# Mutating a minibinder against a bacterial DUF3558 protein

The target was a bacterial DUF3558 domain-containing protein.

Target sequence: MRYSHATAIALTMLIAVSAQAQQTDPHKLRDMLTGDSKGSAASNPQCKLFTPTEVATYVGVPVGPGENAAGGSGCSWHDSDYEASVTVTVVPPNYFPEPKLVKGFKRLPDVGSRGWVAPDDGWSAGALVQDVAIVVGISGKTATEPSAVRLLQEVIKRRAR

Starting binder: MTREEAEKAFEEFKKKIFEAVEKGKMTQEEFLKLIKEVKKIFKKYGLGRRLFTFSQVVKFLLRAQEARR

In silico complex, binder last:
């Protein structure tokens, strides 16, 4: 079978354009995070990682059952008043957030790839692990930096089995 | 205020916040201050869960925008 140079060049250019569009399209991220979740929280992989009792040890107050978050990309637990919460979100690596300009941002050199922790309505932490970006957040008066780092590490551990 | 008026106000609030985020005119600190100011009102009219869900999306978007600076 013979293919012209123009055919090979066009295929190569299409692959490169597709990769660049996925890497730099913030509207795709918003659409993913605001989409309707399919399925119940019980079938959500992030909700299966922890019981509400375990989550309460990270945020320091009782929380309810896990709920779909971020269009189904994550799971959240919160108290009855929405004053304290934990969120675990898993997205494609091209959407990995690194809030480098936030005062208090720190690198976590031994947590995944490009691990970080930062203040964020409490504390958030993130890392690249294999083919995903993992971001956790702990919100509320009792949120601490060590708790956010421990939560991130435990998510990485439990996803690895 | 009626429940219907509160729902309309919430939809307008979301629209304005997303527009500000898209234009790069919203900081994390500003957003958190706004959420604190409206939380009691929207919770009173049964919109606490919707506000919580919305706020988690916006916080993630703002983190992603700061990564690109």
């Amino acid at each position: 079978m013979r293919y012209s140079h123009a055919t090979a060049i066009a295929l190569t250019m299409l692959i490169a354009v597709s990769a660049q569009a996925q890497q730099t399209d913030p509207h795709k991220l918003r659409d993913m995070l605001t989409g309707d979740s399919k399925g119940s929280a019980a079938s959500n992989p992030q909700c299966k990682l922890f019981t509400p009792t375990e989550v309460a040890t990270y945020v320091g107050v009782p929380v309810g059952p896990g709920e779909n978050a971020a269009g189904g990309s994550g799971c959240s637990w919160h108290d009855s008043d929405y004053e304290a919460s934990v969120t675990v979100t898993v997205v494609p690596p091209n959407y990995f957030p690194e809030p480098k300009l936030v005062k208090g941002f720190k690198r976590l050199p031994d947590v995944g790839s490009r691990g970080w922790v930062a203040p964020d309505d409490g504390w958030s932490a993130g890392a690249l692990v294999q083919d995903v970006a993992i971001v956790v957040g702990i919100s509320g008066k009792t949120a601490t930096e060590p708790s956010a780092v421990r939560l991130l590490q435990e998510v990485i551990k439990r996803r690895a089995r | 205020m009626t429940r219907e008026e509160a729902e309309k106000a919430f939809e307008e609030f979301k629209k304005k916040i997303f527009e500000a985020v898209e234009k790069g005119k919203m900081t994390q600190e500003e957003f958190l201050k706004l959420i604190k100011e409206v939380k009691k009102i929207f919770k009173k009219y049964g919109l606490g869960r919707r506000l919580f869900t919305f706020s988690q999306v916006v916080k993630f978007l703002l983190r992603a925008q700061e990564a690109r600076r």

Every structure and binding outcome here was computed, and none was measured.

## Step 1

The binder received Q28Y, R49A, K59L and L61K. Q28 had hydrogen-bonded to target D120, R49 and K59 had formed salt bridges with target E67 and D121, and L61 had rested against target L29, R30 and L33.

The variant ranked far below the starting reference and could not be docked reliably. Removing salt bridges while putting a charge into a greasy contact was probably too much.

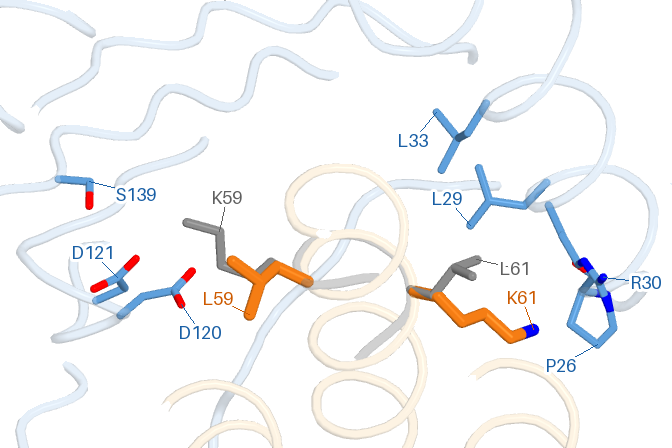
L61K and K59L overlaid on the earlier pose, with old side chains gray, new ones orange, and target residues including L29, L33 and D121 blue. Dashes in these pictures mark polar contacts in a single prediction; the text goes by what most predictions agree on, which may be fewer bonds.

## Step 2

F18Y, F52N, L61Q and A64I came next. F18 had leaned on target R30, F52 on target S76, H78, Y82 and S85, and L61 on the target's L29–L33 helix. A64 had grazed target L29 and P97.

Predicted binding was greatly reduced, and no dependable pose emerged. Polar amides may have been poor substitutes for the hydrophobic F52 and L61.

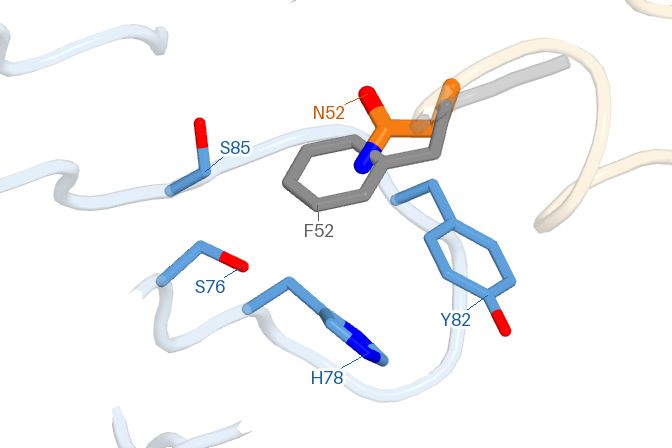
F52N placed on the earlier pose beside target S76, H78, Y82 and S85.

## Step 3

E66N changed a helix 3 glutamate that lay against target P99 and V102.

It ranked higher and became the reference. The binder shifted, and N66 kept those contacts while its backbone hydrogen-bonded to the backbone of target K100 and L101. Shedding a negative charge near target E98 may have let it settle against this loop.

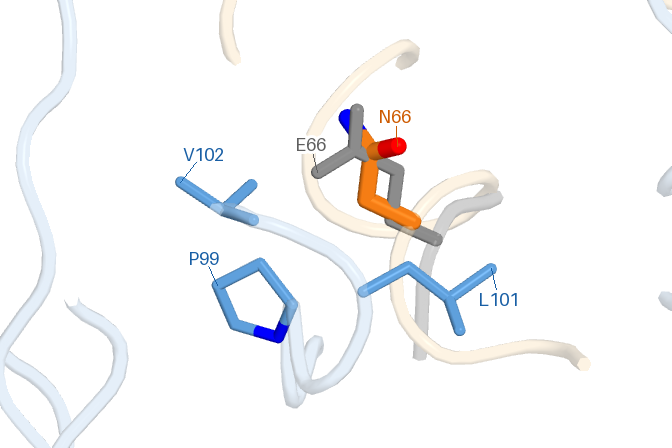
E66N near target P99, L101 and V102, with the old binder overlaid on the new pose.

## Step 4

This step combined F13M, V38L, F52K and R68Q. F13 and V38 had no lasting target contacts. F52 had covered the patch around target H78, and R68 had reached target Q22, Q23 and T24.

The design came out far behind in the prediction. The pose moved, and K52 bonded to target D121 and S139 but left S76 and Y82. M13, L38 and Q68 held no target contacts, and binder Q56 lost its hydrogen bond to target T87. New polar bonds apparently could not make up for these losses.

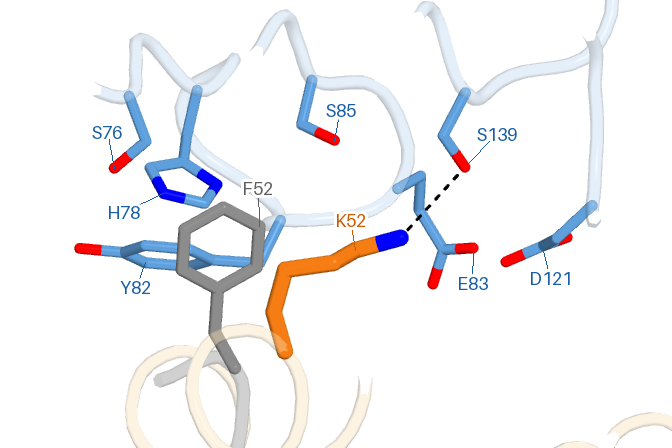
F52K with target S76, H78, Y82, D121 and S139.

## Step 5

R63K replaced a helix 3 arginine that touched target P97 and V135 and paired with D120.

Predicted binding improved, so the mutation was kept. K63 preserved the salt bridge and now nestled against target P97, P99, W116 and S124, although binder K59 and N66 each lost a hydrogen bond. The slimmer lysine probably fitted this partly hydrophobic site better.

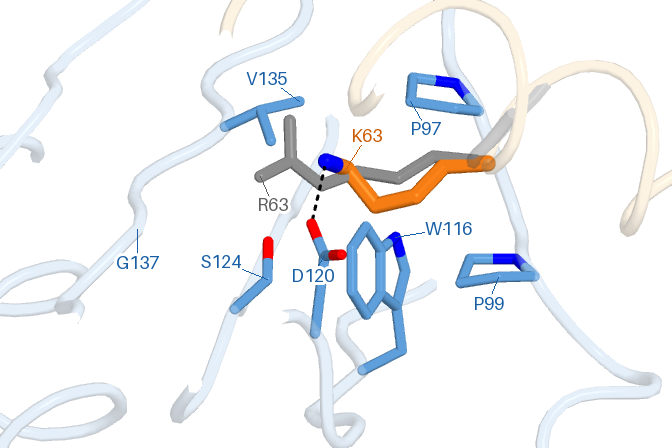
R63K among target P97, P99, W116, D120 and S124.

## Step 6

F18D, L32N, K63I and R69L were tried together. F18, L32 and R69 had rested on target R30, D121 and L101, respectively, and K63 had paired with target D120.

The variant scored far below the reference, with its placement uncertain. Isoleucine could not form the D120 salt bridge, one plausible cause among several.

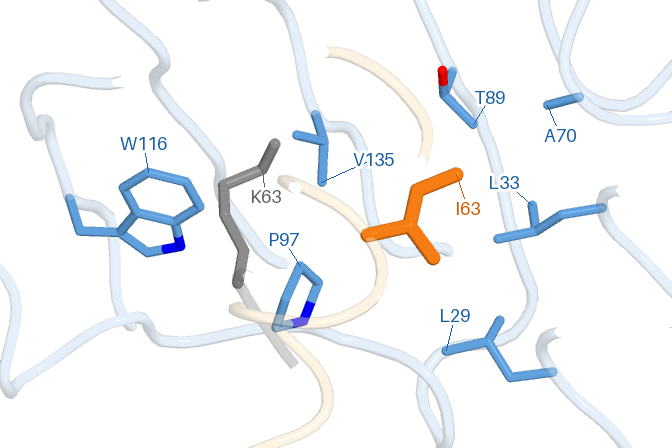
K63I on the earlier pose, with target P97, W116 and V135.

## Step 7

Q28S and T53M were combined with the reversions K63R and N66E. Q28 had hydrogen-bonded to target P119 and D120, while T53 had no regular partner. K63 had sat by target W116 and D120, and N66 by target P99 and V102.

This design was predicted to bind more weakly. M53 gained contact with target E67 and A69, but S28 lost its hold, R63 missed W116, and binder E66 only brushed the target loop. Undoing the earlier gains was a likely contributor.

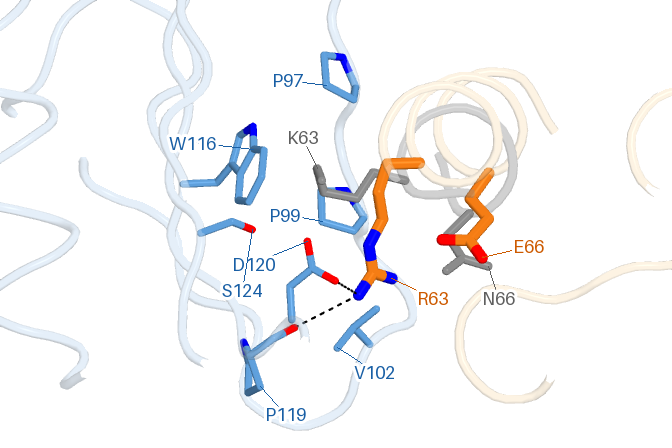
K63R and N66E beside target P99, V102, W116 and D120.

## Step 8

F31L altered a helix 2 residue with no persistent target contact.

Predicted binding was essentially unchanged, and the reference stayed. L31 also made no lasting contact, though the pose moved and binder Q28 and N66 lost some packing. A smaller hydrophobic residue seemed acceptable here.

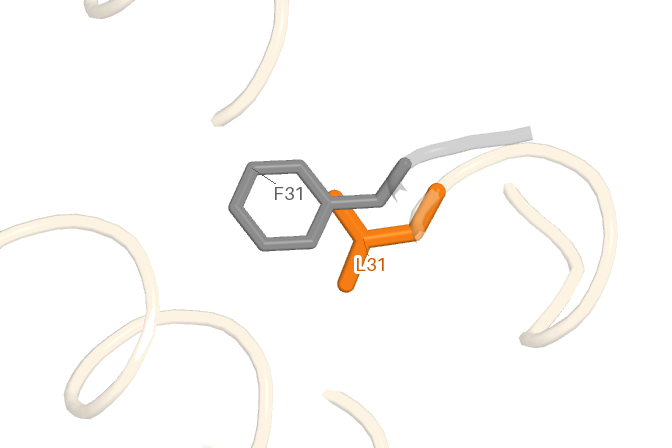
F31L, with no target residue near enough to be drawn.

## Step 9

The mutations were K39H, R49E, K59L and F60L. K39, R49 and K59 had paired with target E83, E67 and D121, respectively. F60 had filled a pocket lined by target L29, L33, T89, V91, P97 and V135.

The design ranked far lower and had no trustworthy pose. It stripped positive charge from an interface with an acidic partner, set E49 opposite target E67 and shrank the pocket residue. Any of these could have hurt.

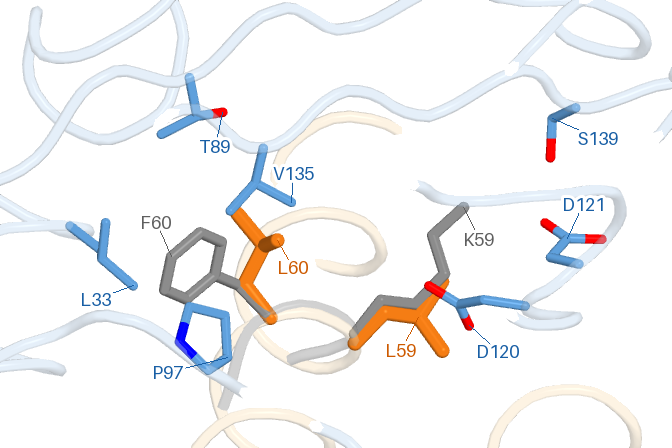
F60L and K59L on the earlier pose, near target L33, P97, V135 and D121.

## Step 10

E22D shortened the helix 1 residue paired with target R30.

It scored level with the reference and was not kept. D22 formed the same salt bridge, suggesting that either acid could reach.

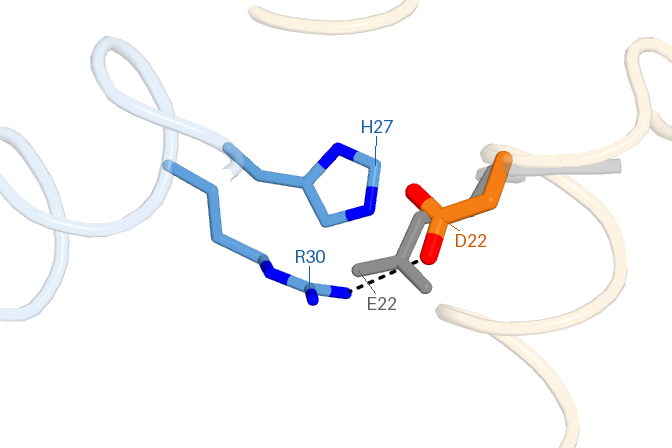
E22D beside target H27 and R30.

## Step 11

G48R added a side chain where glycine had only skimmed target Y82.

The ranking hardly moved, and the reference remained. R48 formed a salt bridge and backbone hydrogen bond with target D81 and lay against Y82. However, binder K39 and K43 lost bonds to the same loop, so the gains and losses probably cancelled.

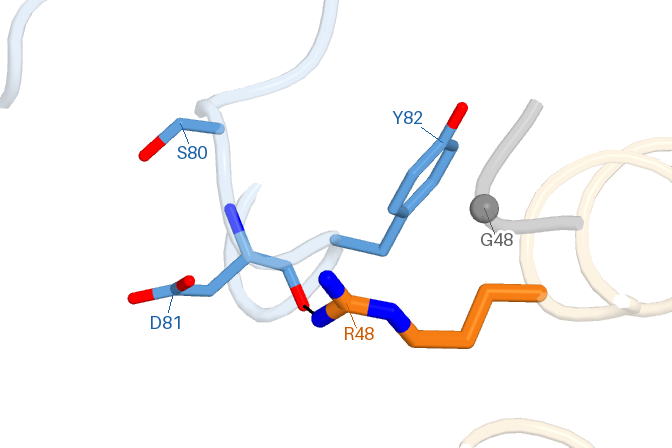
G48R with target S80, D81 and Y82.

## Step 12

F18K, L61E, N66E and A67E were introduced together. F18 had touched target R30, L61 the target helix around it, and N66 target P99 and V102. A67 had shared a backbone hydrogen bond with target E98.

Predicted binding fell sharply, leaving no credible pose. Lysine beside target R30, glutamate against target leucines and more acids near target E98 were all plausible mismatches.

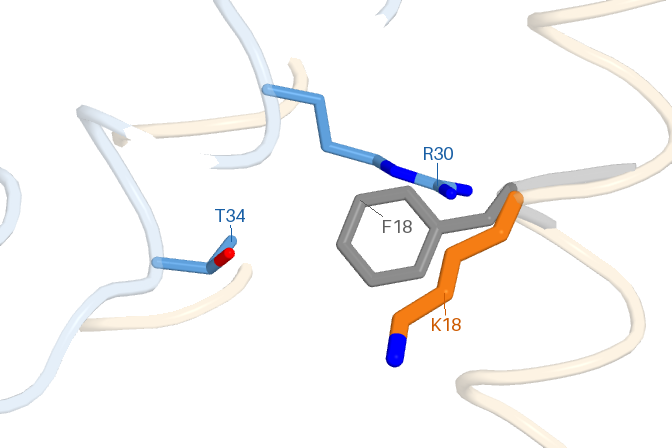
F18K on the earlier pose, next to target R30 and T34.

## Step 13

A67L enlarged the binder alanine that sat against target E98.

The variant came out about even and was not carried forward. L67 had no steady target contact, and binder N66 left target V102. The contacts did not explain why this cost so little.

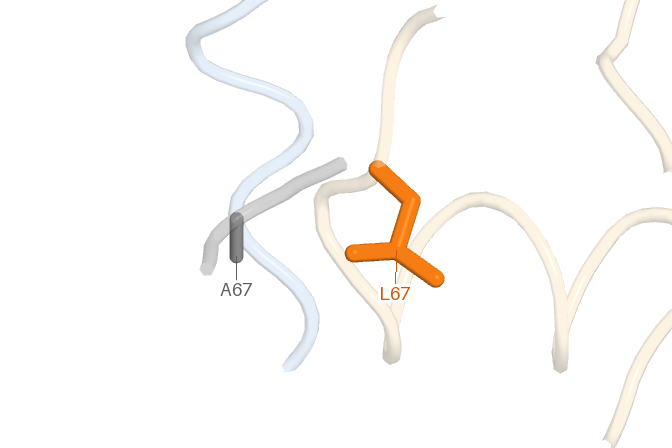
A67L, with the old binder overlaid on the new pose and no target residue close enough to show.

## Step 14

This step made F18L, R49Y, F60V and A67E. F18 had contacted target R30, R49 target E67 and Y82, F60 the hydrophobic pocket, and A67 target E98.

It ranked far lower, without a reliable binding mode. Valine probably underfilled the pocket and tyrosine could not supply the salt bridge, but neither effect was isolated.

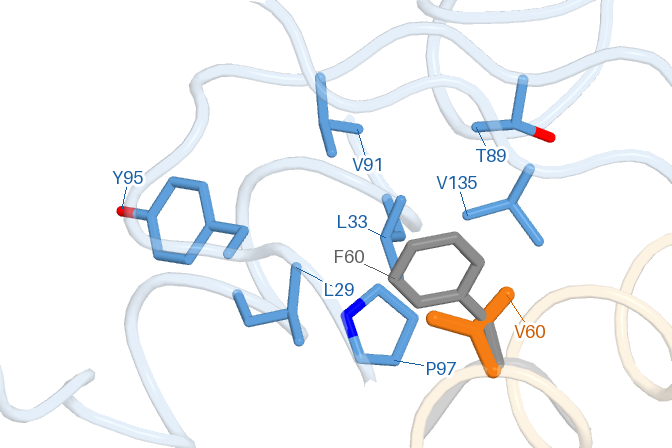
F60V on the earlier pose, amid target L29, L33, V91, P97 and V135.

## Step 15

F18H, F60M, N66D and R68F followed. F18 had lain on target R30, F60 in the pocket and N66 along target P99 and V102. R68 had hydrogen-bonded to the backbone of target T24.

The variant was predicted to bind far more weakly, and its position was unresolved. Flexible methionine may have been a poor stand-in for the ring, while D66 brought back a negative charge.

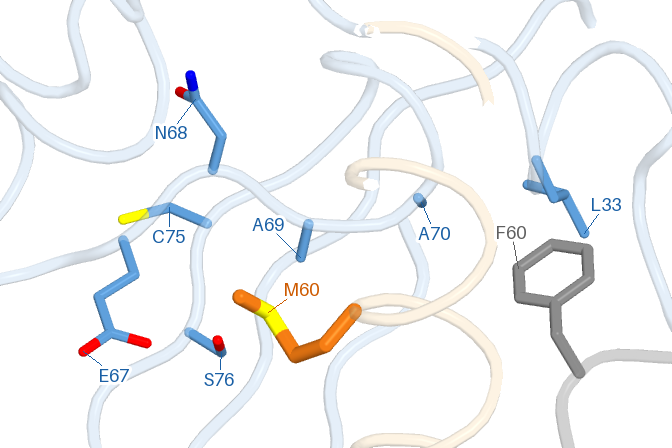
F60M overlaid on the earlier pose, with target L33, A69, A70 and S76.

## Step 16

V21Y, E22D, T53M and A64D were combined. V21 and T53 had lacked stable target contacts, E22 had paired with target R30, and A64 had lightly touched target L29 and P97.

The design came out ahead in the prediction and became the reference. Y21 grazed target P26, D22 kept its salt bridge, M53 lay on target E67 and A69, and D64 met target L29. Binder N66 gained hydrogen bonds to the backbone of target K100 and L101, while a few other contacts lapsed.

Broader packing may have helped, but no single mutation could be credited. E22D had been neutral alone, and T53M had also appeared in the lower-ranked step 7.

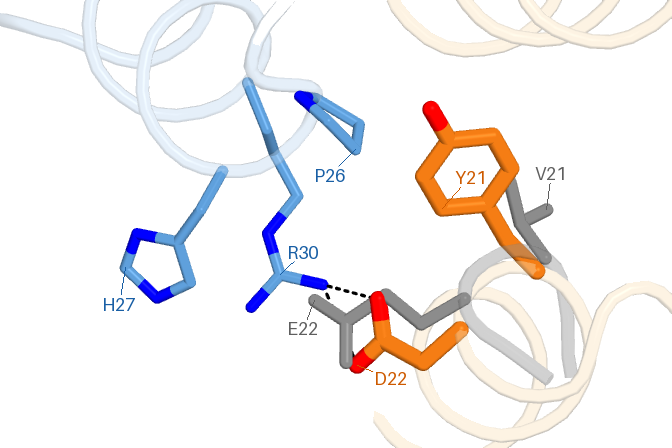
E22D and V21Y near target P26, H27 and R30.

## Step 17

F60P replaced the helix 3 ring that occupied the pocket between target L33, V91 and P97.

This mutation alone scored far below the reference, and no convincing pose was found. Proline would both vacate much of the pocket and disrupt the helix, so the result did not separate lost packing from damaged structure.

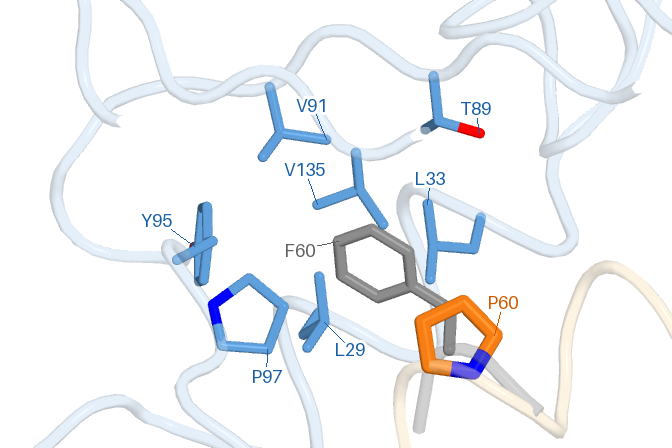
F60P on the earlier pose, surrounded by target L29, L33, V91, P97 and V135.

## Step 18

K59R changed a lysine that touched target D120 and formed a salt bridge with D121.

Predicted binding stayed about the same, so the reference was retained. R59 paired with both aspartates and hydrogen-bonded to target S139, while binder K63 slipped off target S124. Lysine may already have supplied the charge this site needed.

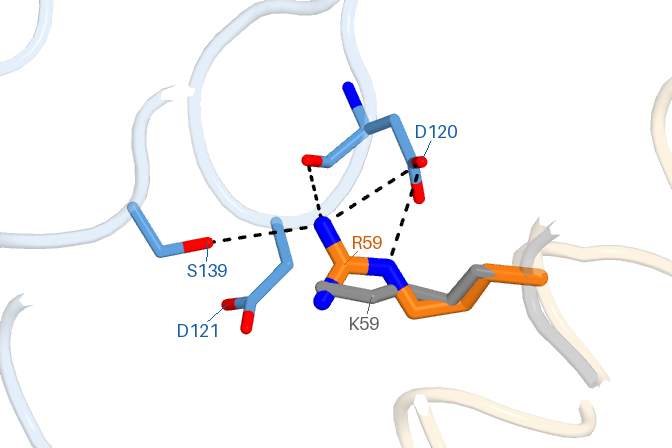
K59R with target D120, D121 and S139.

## What the predictions favored

The best design came from step 16 and carried V21Y, E22D, T53M, R63K, A64D and E66N. It ranked far above the start, with a confidently predicted interface.

Final binder: MTREEAEKAFEEFKKKIFEAYDKGKMTQEEFLKLIKEVKKIFKKYGLGRRLFMFSQVVKFLLKDQNARR

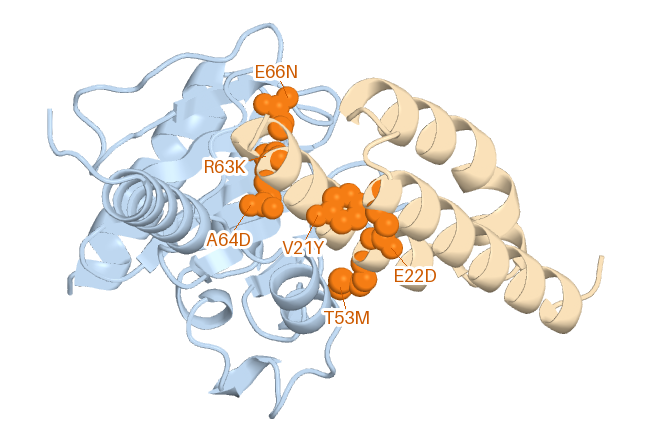
The final complex, with the target pale blue, the binder pale orange and the side chains that differ from the start as orange spheres.

The predictions favored a hydrophobic center on binder helix 3: F60 in the pocket, V57 and L61 against the target's L29–L33 helix, and F52 by target H78 and Y82. Binder F18 covered target R30. Every variant altering F18, F52, F60 or L61 ranked far lower, although only F60P was tested alone.

Around that center, they favored positive binder residues facing target acids: K39 and K43 near D81 and E83, R49 at E67, and lysine or arginine at position 59 by D121. Either acid at binder position 22 suited target R30, and binder Q28 and Q56 supplied hydrogen bonds. The clearest single preferences were lysine over arginine at binder position 63 and asparagine over glutamate at 66.

The changes to avoid, going by these predictions, were proline at position 60 and, less certainly, smaller or polar residues in the hydrophobic center, lost positive charges, and acids facing the target loop around E98. Extra salt bridges at the rim brought no predicted gain by themselves.